Researcher: A phenylalanine on a helix marks this site on NADH dehydrogenase [ubiquinone] 1 alpha subcomplex assembly factor 3, from Pseudomonadota.

The target sequence is: MHIQQDETTATYQIKRYEPGKIWINEACYEQSVIIRPHQLIVPWEPNQFADLTTRHFESLYDNKPDILLLGTGEISAIPSDDLLQELWQKGIGIEFMDSRRACFTYTVLAAEERNVAACIIIQ

The starting nanobody is: EVQLVESGGGLVQAGDSLRLSCTASGRSVDTSTTAWFRQAPGKEREFVSVIAWDRDYTDYADSVRGRFSISADSAKNTVYLQMNSLKPEDTAVYYCAVYEPGSPFNMLRASSYGHWGQGTQVTVSS

Structure prediction before any mutation:
């Protein structure tokens, strides 16, 4: 997947995704990330879906996004009910999909200047 | 006002090919996220394929991956769905839809799309 430069004020833009790699601006990362229009956290600790816990989302609690996307890696996976419920108790609703779809969805929502964050597992 | 007109449906036999067209007005297909959905009798609309041309992105439901191909022609403001190796289970009304900016967030869900065509019937006999 390759993405054209959008006309936006975002500091961080996803430019390309391949299995194991994500390009943000001019840099290529081989580690999981949390990306927001004006914030990038790399590395984000989980490198596989099975390791996720609510602790991994704590950086979002003080400034919650309106939309949180979870890229689950190369294969789409469903978070446990316990994880979803704990996040909802913290005021965070989450959409989950494979990481390629999460990158696409993030770029569309960020180009609309929405308050979106994507937690993307890179394996 | 966004309008979408599907065409190209028909009756074909299993193994045949068919190409659907979705011509848009009021919105450019180049800058839009355009999807095909289908609805078989007694079932909910289900995702088939999506294209976002200016983002170099296409995607498919697993049931059609490798058989169907989505593309766009910017000069005609038209999105195509090439359907090869058709099966009786592909029988449905096929709908073209365009994502509405500001909508709920999952591009693979029907609720993300604010503009829909009238549908075109595809019938695949065995």
């Amino acid at each position: 997947m390759h993405i054209q430069q959008d006309e936006t004020t975002a500091t961080y833009q996803i430019k390309r995704y391949e299995p194991g790699k994500i390009w943000i601006n001019e840099a290529c990362y081989e580690q999981s990330v949390i990306i927001r229009p004006h914030q990038l956290i790399v590395p984000w600790e989980p490198n596989q879906f099975a390791d996720l816990t609510t602790r991994h989302f704590e950086s979002l609690y003080d400034n919650k996004p309106d939309i949180l996307l979870l890229g689950t890696g190369e294969i789409s996976a469903i978070p446990s009910d316990d994880l979803l419920q704990e996040l909802w108790q913290k005021g965070i609703g989450i959409e989950f999909m494979d990481s390629r779809r999460a990158c696409f969805t993030y770029t569309v929502l960020a180009a609309e200047e929405r308050n979106v964050a994507a937690c993307i597992i890179i394996q | 006002e966004v309008q979408l007109v599907e065409s190209g449906g028909g009756l074909v036999q299993a193994g045949d090919s068919l190409r659907l067209s979705c011509t848009a007005s009021g919105r450019s297909v180049d800058t839009s996220t355009t999807a095909w959905f289908r609805q078989a009798p007694g079932k909910e609309r289900e995702f088939v394929s999506v294209i976002a041309w200016d983002r170099d992105y296409t995607d498919y439901a697993d049931s059609v991956r490798g058989r169907f191909s989505i593309s766009a022609d910017s000069a005609k403001n038209t999105v195509y769905l090439q359907m090869n190796s058709l099966k009786p289970e592909d029988t449905a009304v096929y709908y073209c839809a365009v994502y509405e900016p500001g909508s709920p967030f999952n591009m693979l869900r029907a609720s993300s799309y604010g503009h829909w065509g009238q549908g075109t019937q595809v019938t695949v006999s065995s």

How do they meet, numbering each chain sequentially?

Modeller: Every structure and binding effect here, however plausible, is computed rather than measured. Target Phe104 touches Ala52, Arg55 and Tyr57 in the binder's CDR2 loop, and Met107 in CDR3. Binder Asp59 and Arg109 form salt bridges with target Arg101 and Glu95, respectively.

Researcher: With that nanobody as the parent sequence, what does Arg55→Gly/Tyr57→Glu/Phe105→Tyr do?

Modeller: It is predicted to weaken binding greatly. No reliable pose emerges. Stripping the side chains at 55 and 57 from target Phe104 may be responsible, though binder Phe105, which touched target Leu109, changes too.

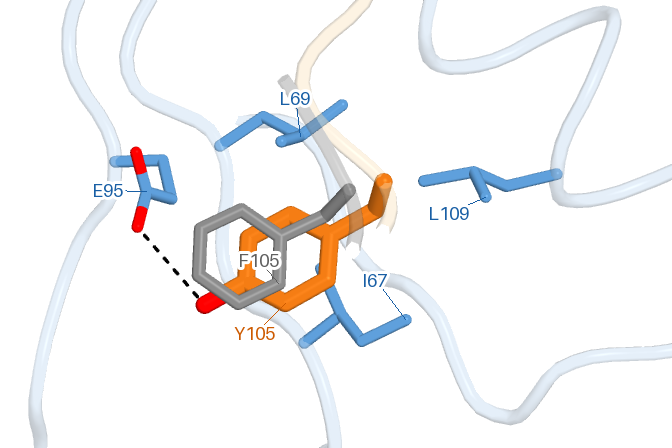
Phe105→Tyr near target Leu69 and Leu109, with the old side chain gray, the new one orange and target residues blue. Here and below, any dashes link polar atoms that lie close in one sampled model; the text follows the consensus of the predictions, so the two can differ.

Researcher: And Ser103→Phe/Phe105→Asn/Arg109→Phe, all in CDR3?

Modeller: Predicted affinity decreases sharply. Position 109 loses its salt bridge, and 103 its backbone hydrogen bond to target Arg114. The new Asn105 hydrogen-bonds to target Glu95, but the binder shifts and gives up hydrogen bonds to target Glu112.

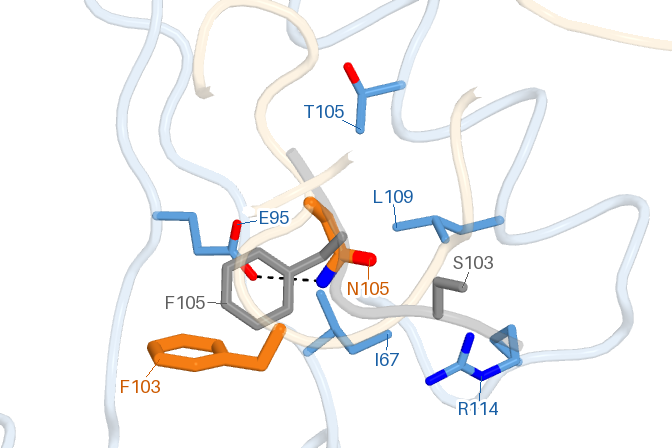
Phe105→Asn/Ser103→Phe with target Glu95, Leu109 and Arg114.

Researcher: What about Thr58→Ser/Asp59→Tyr/Pro101→Leu?

Modeller: This design is predicted to be highly deleterious, and its placement is uncertain. Thr58's backbone bonded to target Arg100, and Pro101 rested against target Glu112. Tyrosine cannot reproduce Asp59's salt bridge, which is one plausible cost.

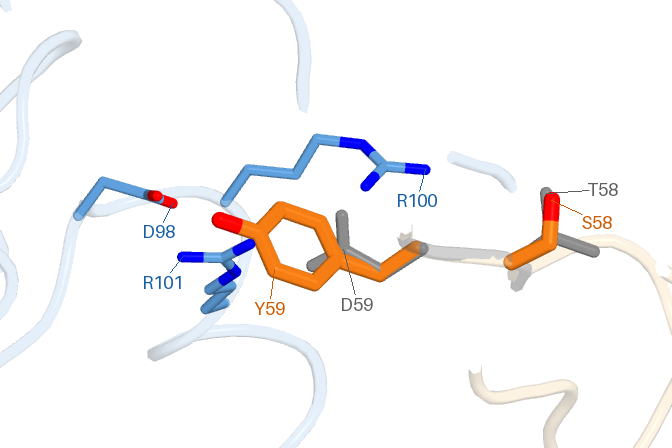
Asp59→Tyr/Thr58→Ser overlaid on the parent pose, beside target Arg100 and Arg101.

Researcher: How does Asp54→Thr/Arg55→Ser/Pro101→Asn fare?

Modeller: The modelled interaction gets much weaker, with no dependable pose. Asp54 had no steady partner, so the likelier costs are losing Arg55's long side chain from target Phe104 and Val108, or losing proline's rigidity in CDR3.

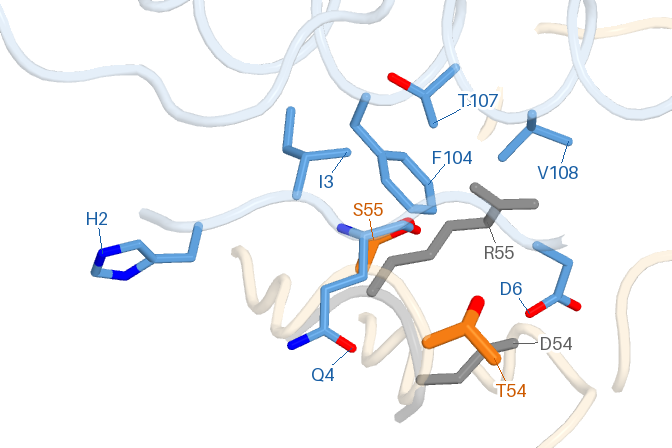
Arg55→Ser/Asp54→Thr with target Gln4, Phe104 and Val108.

Researcher: And Asp54→Tyr/Met107→Val?

Modeller: Predicted affinity decreases. Tyr54 only grazes target Gln4. The shorter, branched Val107 still meets target Phe104 and adds Arg101, but binder Arg55 leaves target Val108. Either replacement could be responsible.

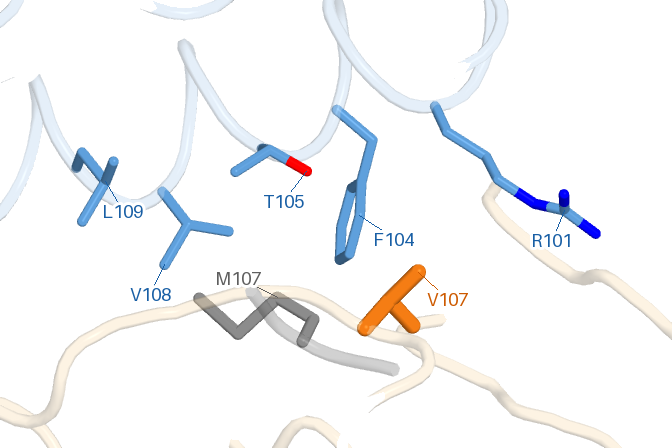
Met107→Val beside target Arg101 and Phe104.

Researcher: What happens with Ala52→Asn/Arg55→Phe/Met107→Leu?

Modeller: It is predicted to weaken binding. All three positions still touch target Phe104, and Phe55 also reaches target Thr107. Packing grows elsewhere too, so the contacts do not explain the decline.

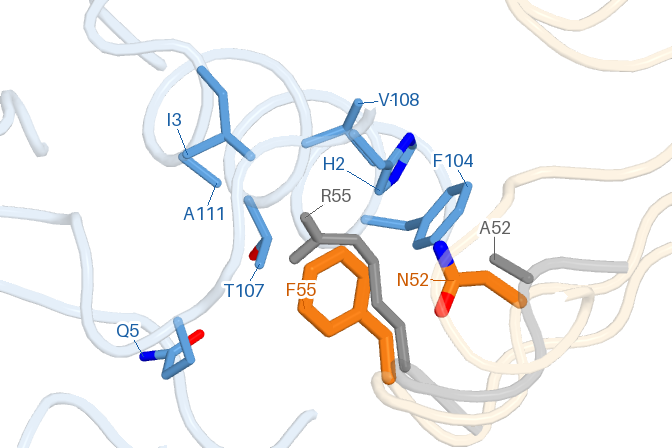
Arg55→Phe/Ala52→Asn with target Phe104, Thr107 and Val108.

Researcher: How about Asp56→Thr/Leu108→Tyr?

Modeller: The pair is predicted to be strongly deleterious. Thr56 loses a faint contact with target Met1. Where Leu108 brushed target Arg101, tyrosine lies against it and Met97. Its bulk may drive the accompanying shift, which takes binder Arg55 off target Phe104 and Val108, and binder Tyr57 off target Arg100.

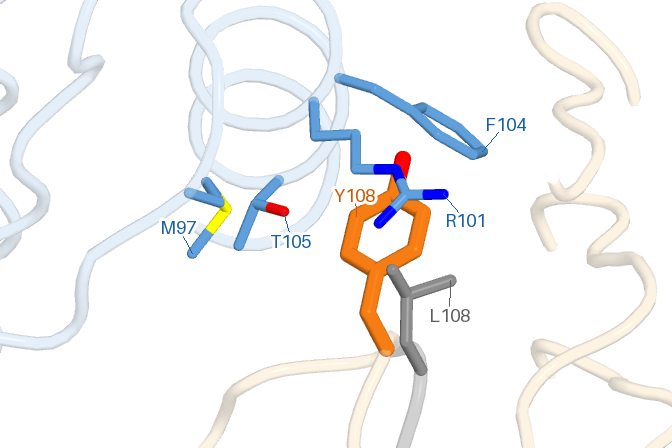
Leu108→Tyr near target Met97 and Arg101.

Researcher: And Ala52→Ser/Pro101→Asn?

Modeller: Predicted affinity decreases steeply. Ser52 stays on target Phe104, but Asn101 scarcely reaches target Glu112. The binder moves, losing Arg55's packing and Gly102's backbone bond to that glutamate. Proline may have been holding CDR3 in shape.

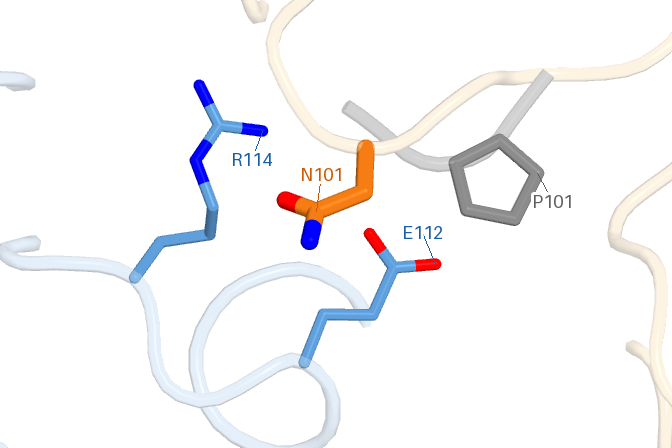
Pro101→Asn beside target Glu112 and Arg114.

Researcher: What does Tyr57→Met/Asp59→Trp/Arg109→Asn do?

Modeller: The modelled interaction gets far weaker. Without a trustworthy pose, the cause is an inference: the design removes the charges that paired with target Arg101 and Glu95, along with the ring against target Arg100 and Phe104.

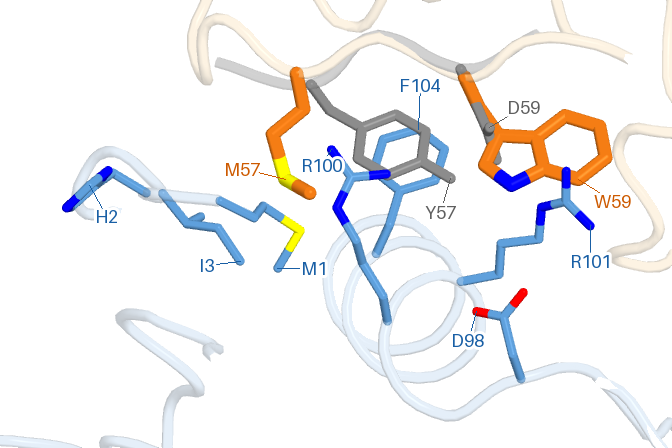
Tyr57→Met/Asp59→Trp overlaid on the parent pose, with target Arg100, Arg101 and Phe104.

Researcher: And Arg55→Tyr/Tyr99→Arg?

Modeller: This is predicted to strengthen binding, and it becomes the parent sequence. Tyr55 keeps target Phe104 and Val108 while adding Ile3 and Thr107. In CDR3, Arg99 trades tyrosine's packing and hydrogen bond for a salt bridge with target Glu112, although target Arg114 puts a like charge nearby. Binder Asp59 also gains a bridge to target Arg100. Broader packing and charge pairing may both contribute.

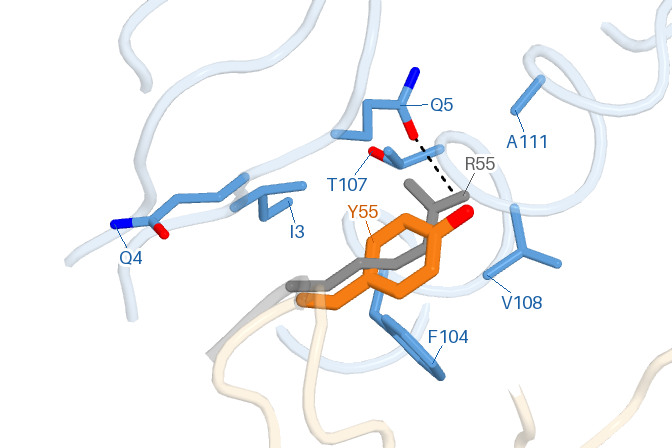
Arg55→Tyr with target Ile3, Phe104, Thr107 and Val108.

Researcher: From there, what about Tyr57→Trp/Asp59→Gln/Met107→Asp?

Modeller: It is predicted to be very deleterious, and no convincing arrangement appears. Gln59 lacks the charge that paired with the target arginines, while Asp107 puts a charge where methionine met target Phe104. Both look costly, and the larger Trp57 might also fit poorly.

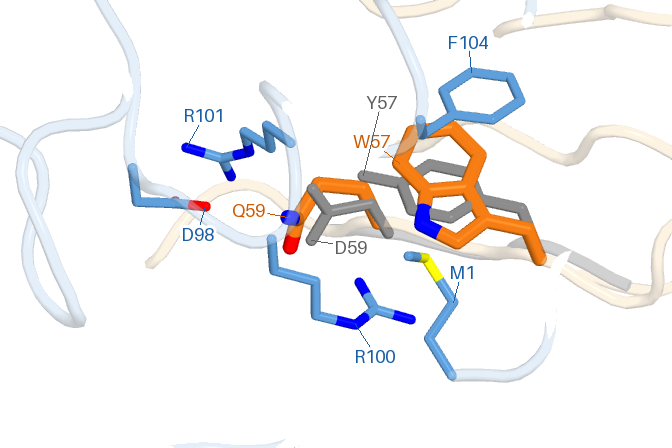
Tyr57→Trp/Asp59→Gln overlaid on the parent pose, near target Arg100, Arg101 and Phe104.

Researcher: How does Ala52→Ser/Trp53→Ile/Asp54→Lys fare?

Modeller: Predicted affinity increases, so all three replacements are kept. Their own contacts explain little: Ser52 still meets target Phe104, position 53 still lacks a steady partner, and 54 still skims target Gln4. The benefit may be indirect, since binder Thr33 in CDR1 now reaches target Phe104, and binder Asp56 reaches target His2.

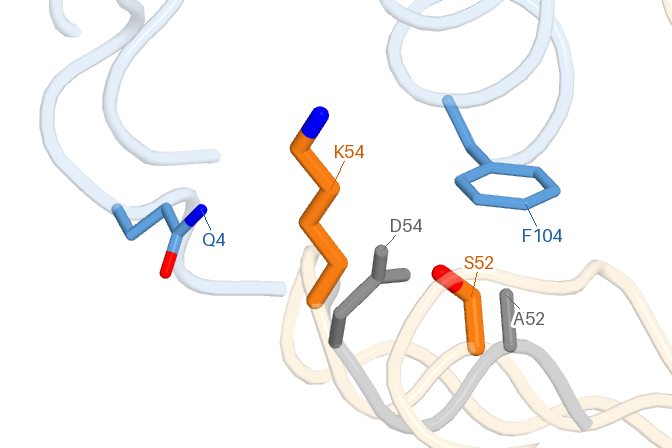
Ala52→Ser/Asp54→Lys with target Gln4 and Phe104.

Researcher: And Tyr57→Arg/Ser103→Asp/Phe105→Thr?

Modeller: That is predicted to weaken binding severely. Binder Phe105 covered target Phe104, Thr105, Val108 and Leu109; threonine keeps only Leu109 and hydrogen-bonds to target Glu95. Asp103 loses the backbone bond to target Arg114, and Arg57 leaves target Arg100, bonding to the backbone of target Ile14. In the shifted pose, binder Thr33 and Tyr55 leave target Phe104, suggesting that the new polar bonds cannot repay the lost packing.

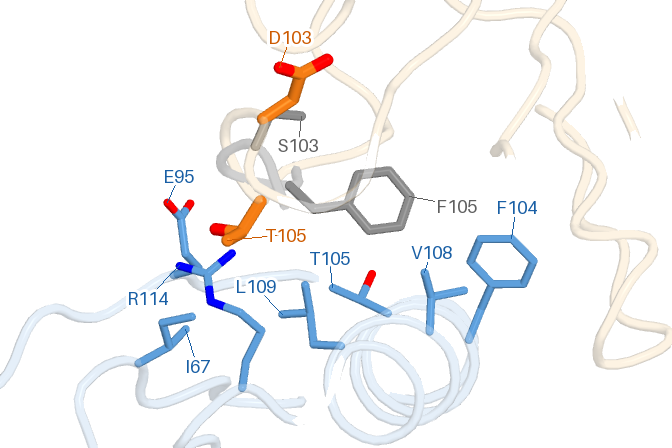
Phe105→Thr/Ser103→Asp with target Glu95, Phe104, Leu109 and Arg114.

Researcher: What about Lys54→Arg/Tyr55→Phe/Leu108→Val?

Modeller: The combination is predicted to be beneficial and joins the parent sequence. Phe55 retains target Phe104, Thr107 and Val108 but drops Ile3. Arg54 grazes target Ala111 instead of Gln4, and binder position 108 still only brushes target Arg101. Binder Gly102 even loses its backbone hydrogen bonds, so the contacts leave this gain unexplained.

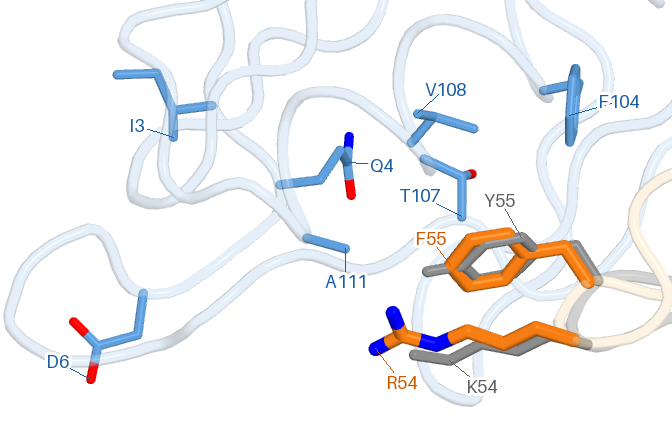
Tyr55→Phe/Lys54→Arg near target Phe104, Thr107, Val108 and Ala111.

Researcher: And Thr33→Val/Phe55→Gln/Asp59→Gln?

Modeller: The modelled interaction gets much weaker. Val33 gains target Val108 as Gln55 loses it. Gln59 forfeits the salt bridges to target Arg100 and Arg101, while binder Tyr60 and Asn106 lose hydrogen bonds. The missing charge and ring probably outweigh valine's added packing.

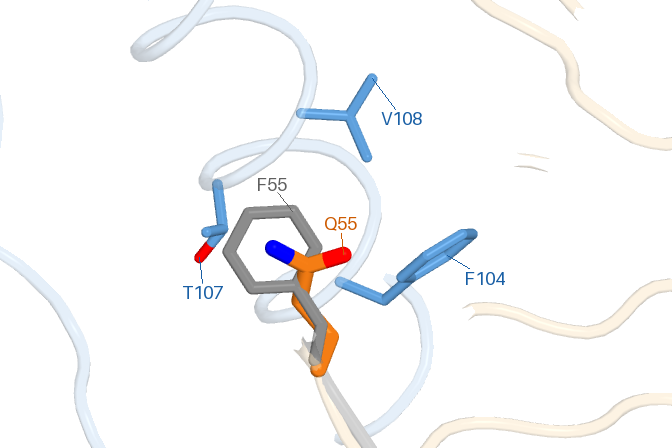
Phe55→Gln beside target Phe104, Thr107 and Val108, with the parent overlaid on the new pose.

Researcher: Which design comes out best overall?

Modeller: The one carrying Ala52→Ser/Trp53→Ile/Asp54→Arg/Arg55→Phe/Tyr99→Arg/Leu108→Val, whose predicted binding is far stronger than the starting nanobody's.

Its sequence is: EVQLVESGGGLVQAGDSLRLSCTASGRSVDTSTTAWFRQAPGKEREFVSVISIRFDYTDYADSVRGRFSISADSAKNTVYLQMNSLKPEDTAVYYCAVREPGSPFNMVRASSYGHWGQGTQVTVSS

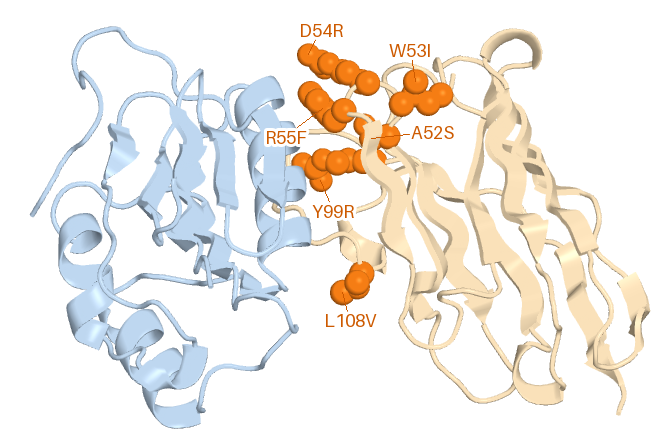
The final complex, with the target pale blue, the binder pale orange and side chains that differ from the start as orange spheres.

Researcher: What does this target want from a binder?

Modeller: The predictions favor hydrophobic cover over target Phe104 and its helical neighbors: aromatic rings at binder positions 55, 57 and 105, methionine at 107, and small residues at 33 and 52. Around that patch they favor complementary charges, with binder Asp59 facing target Arg100 and Arg101, binder Arg99 facing target Glu112, and binder Arg109 facing target Glu95. They also favor keeping Pro101 and Ser103 in CDR3.

Because the replacements come in groups, each preference is an inference. The predictions argue against neutralizing binder position 59, exchanging the central rings for small or polar side chains, and putting a bulky ring at binder position 108.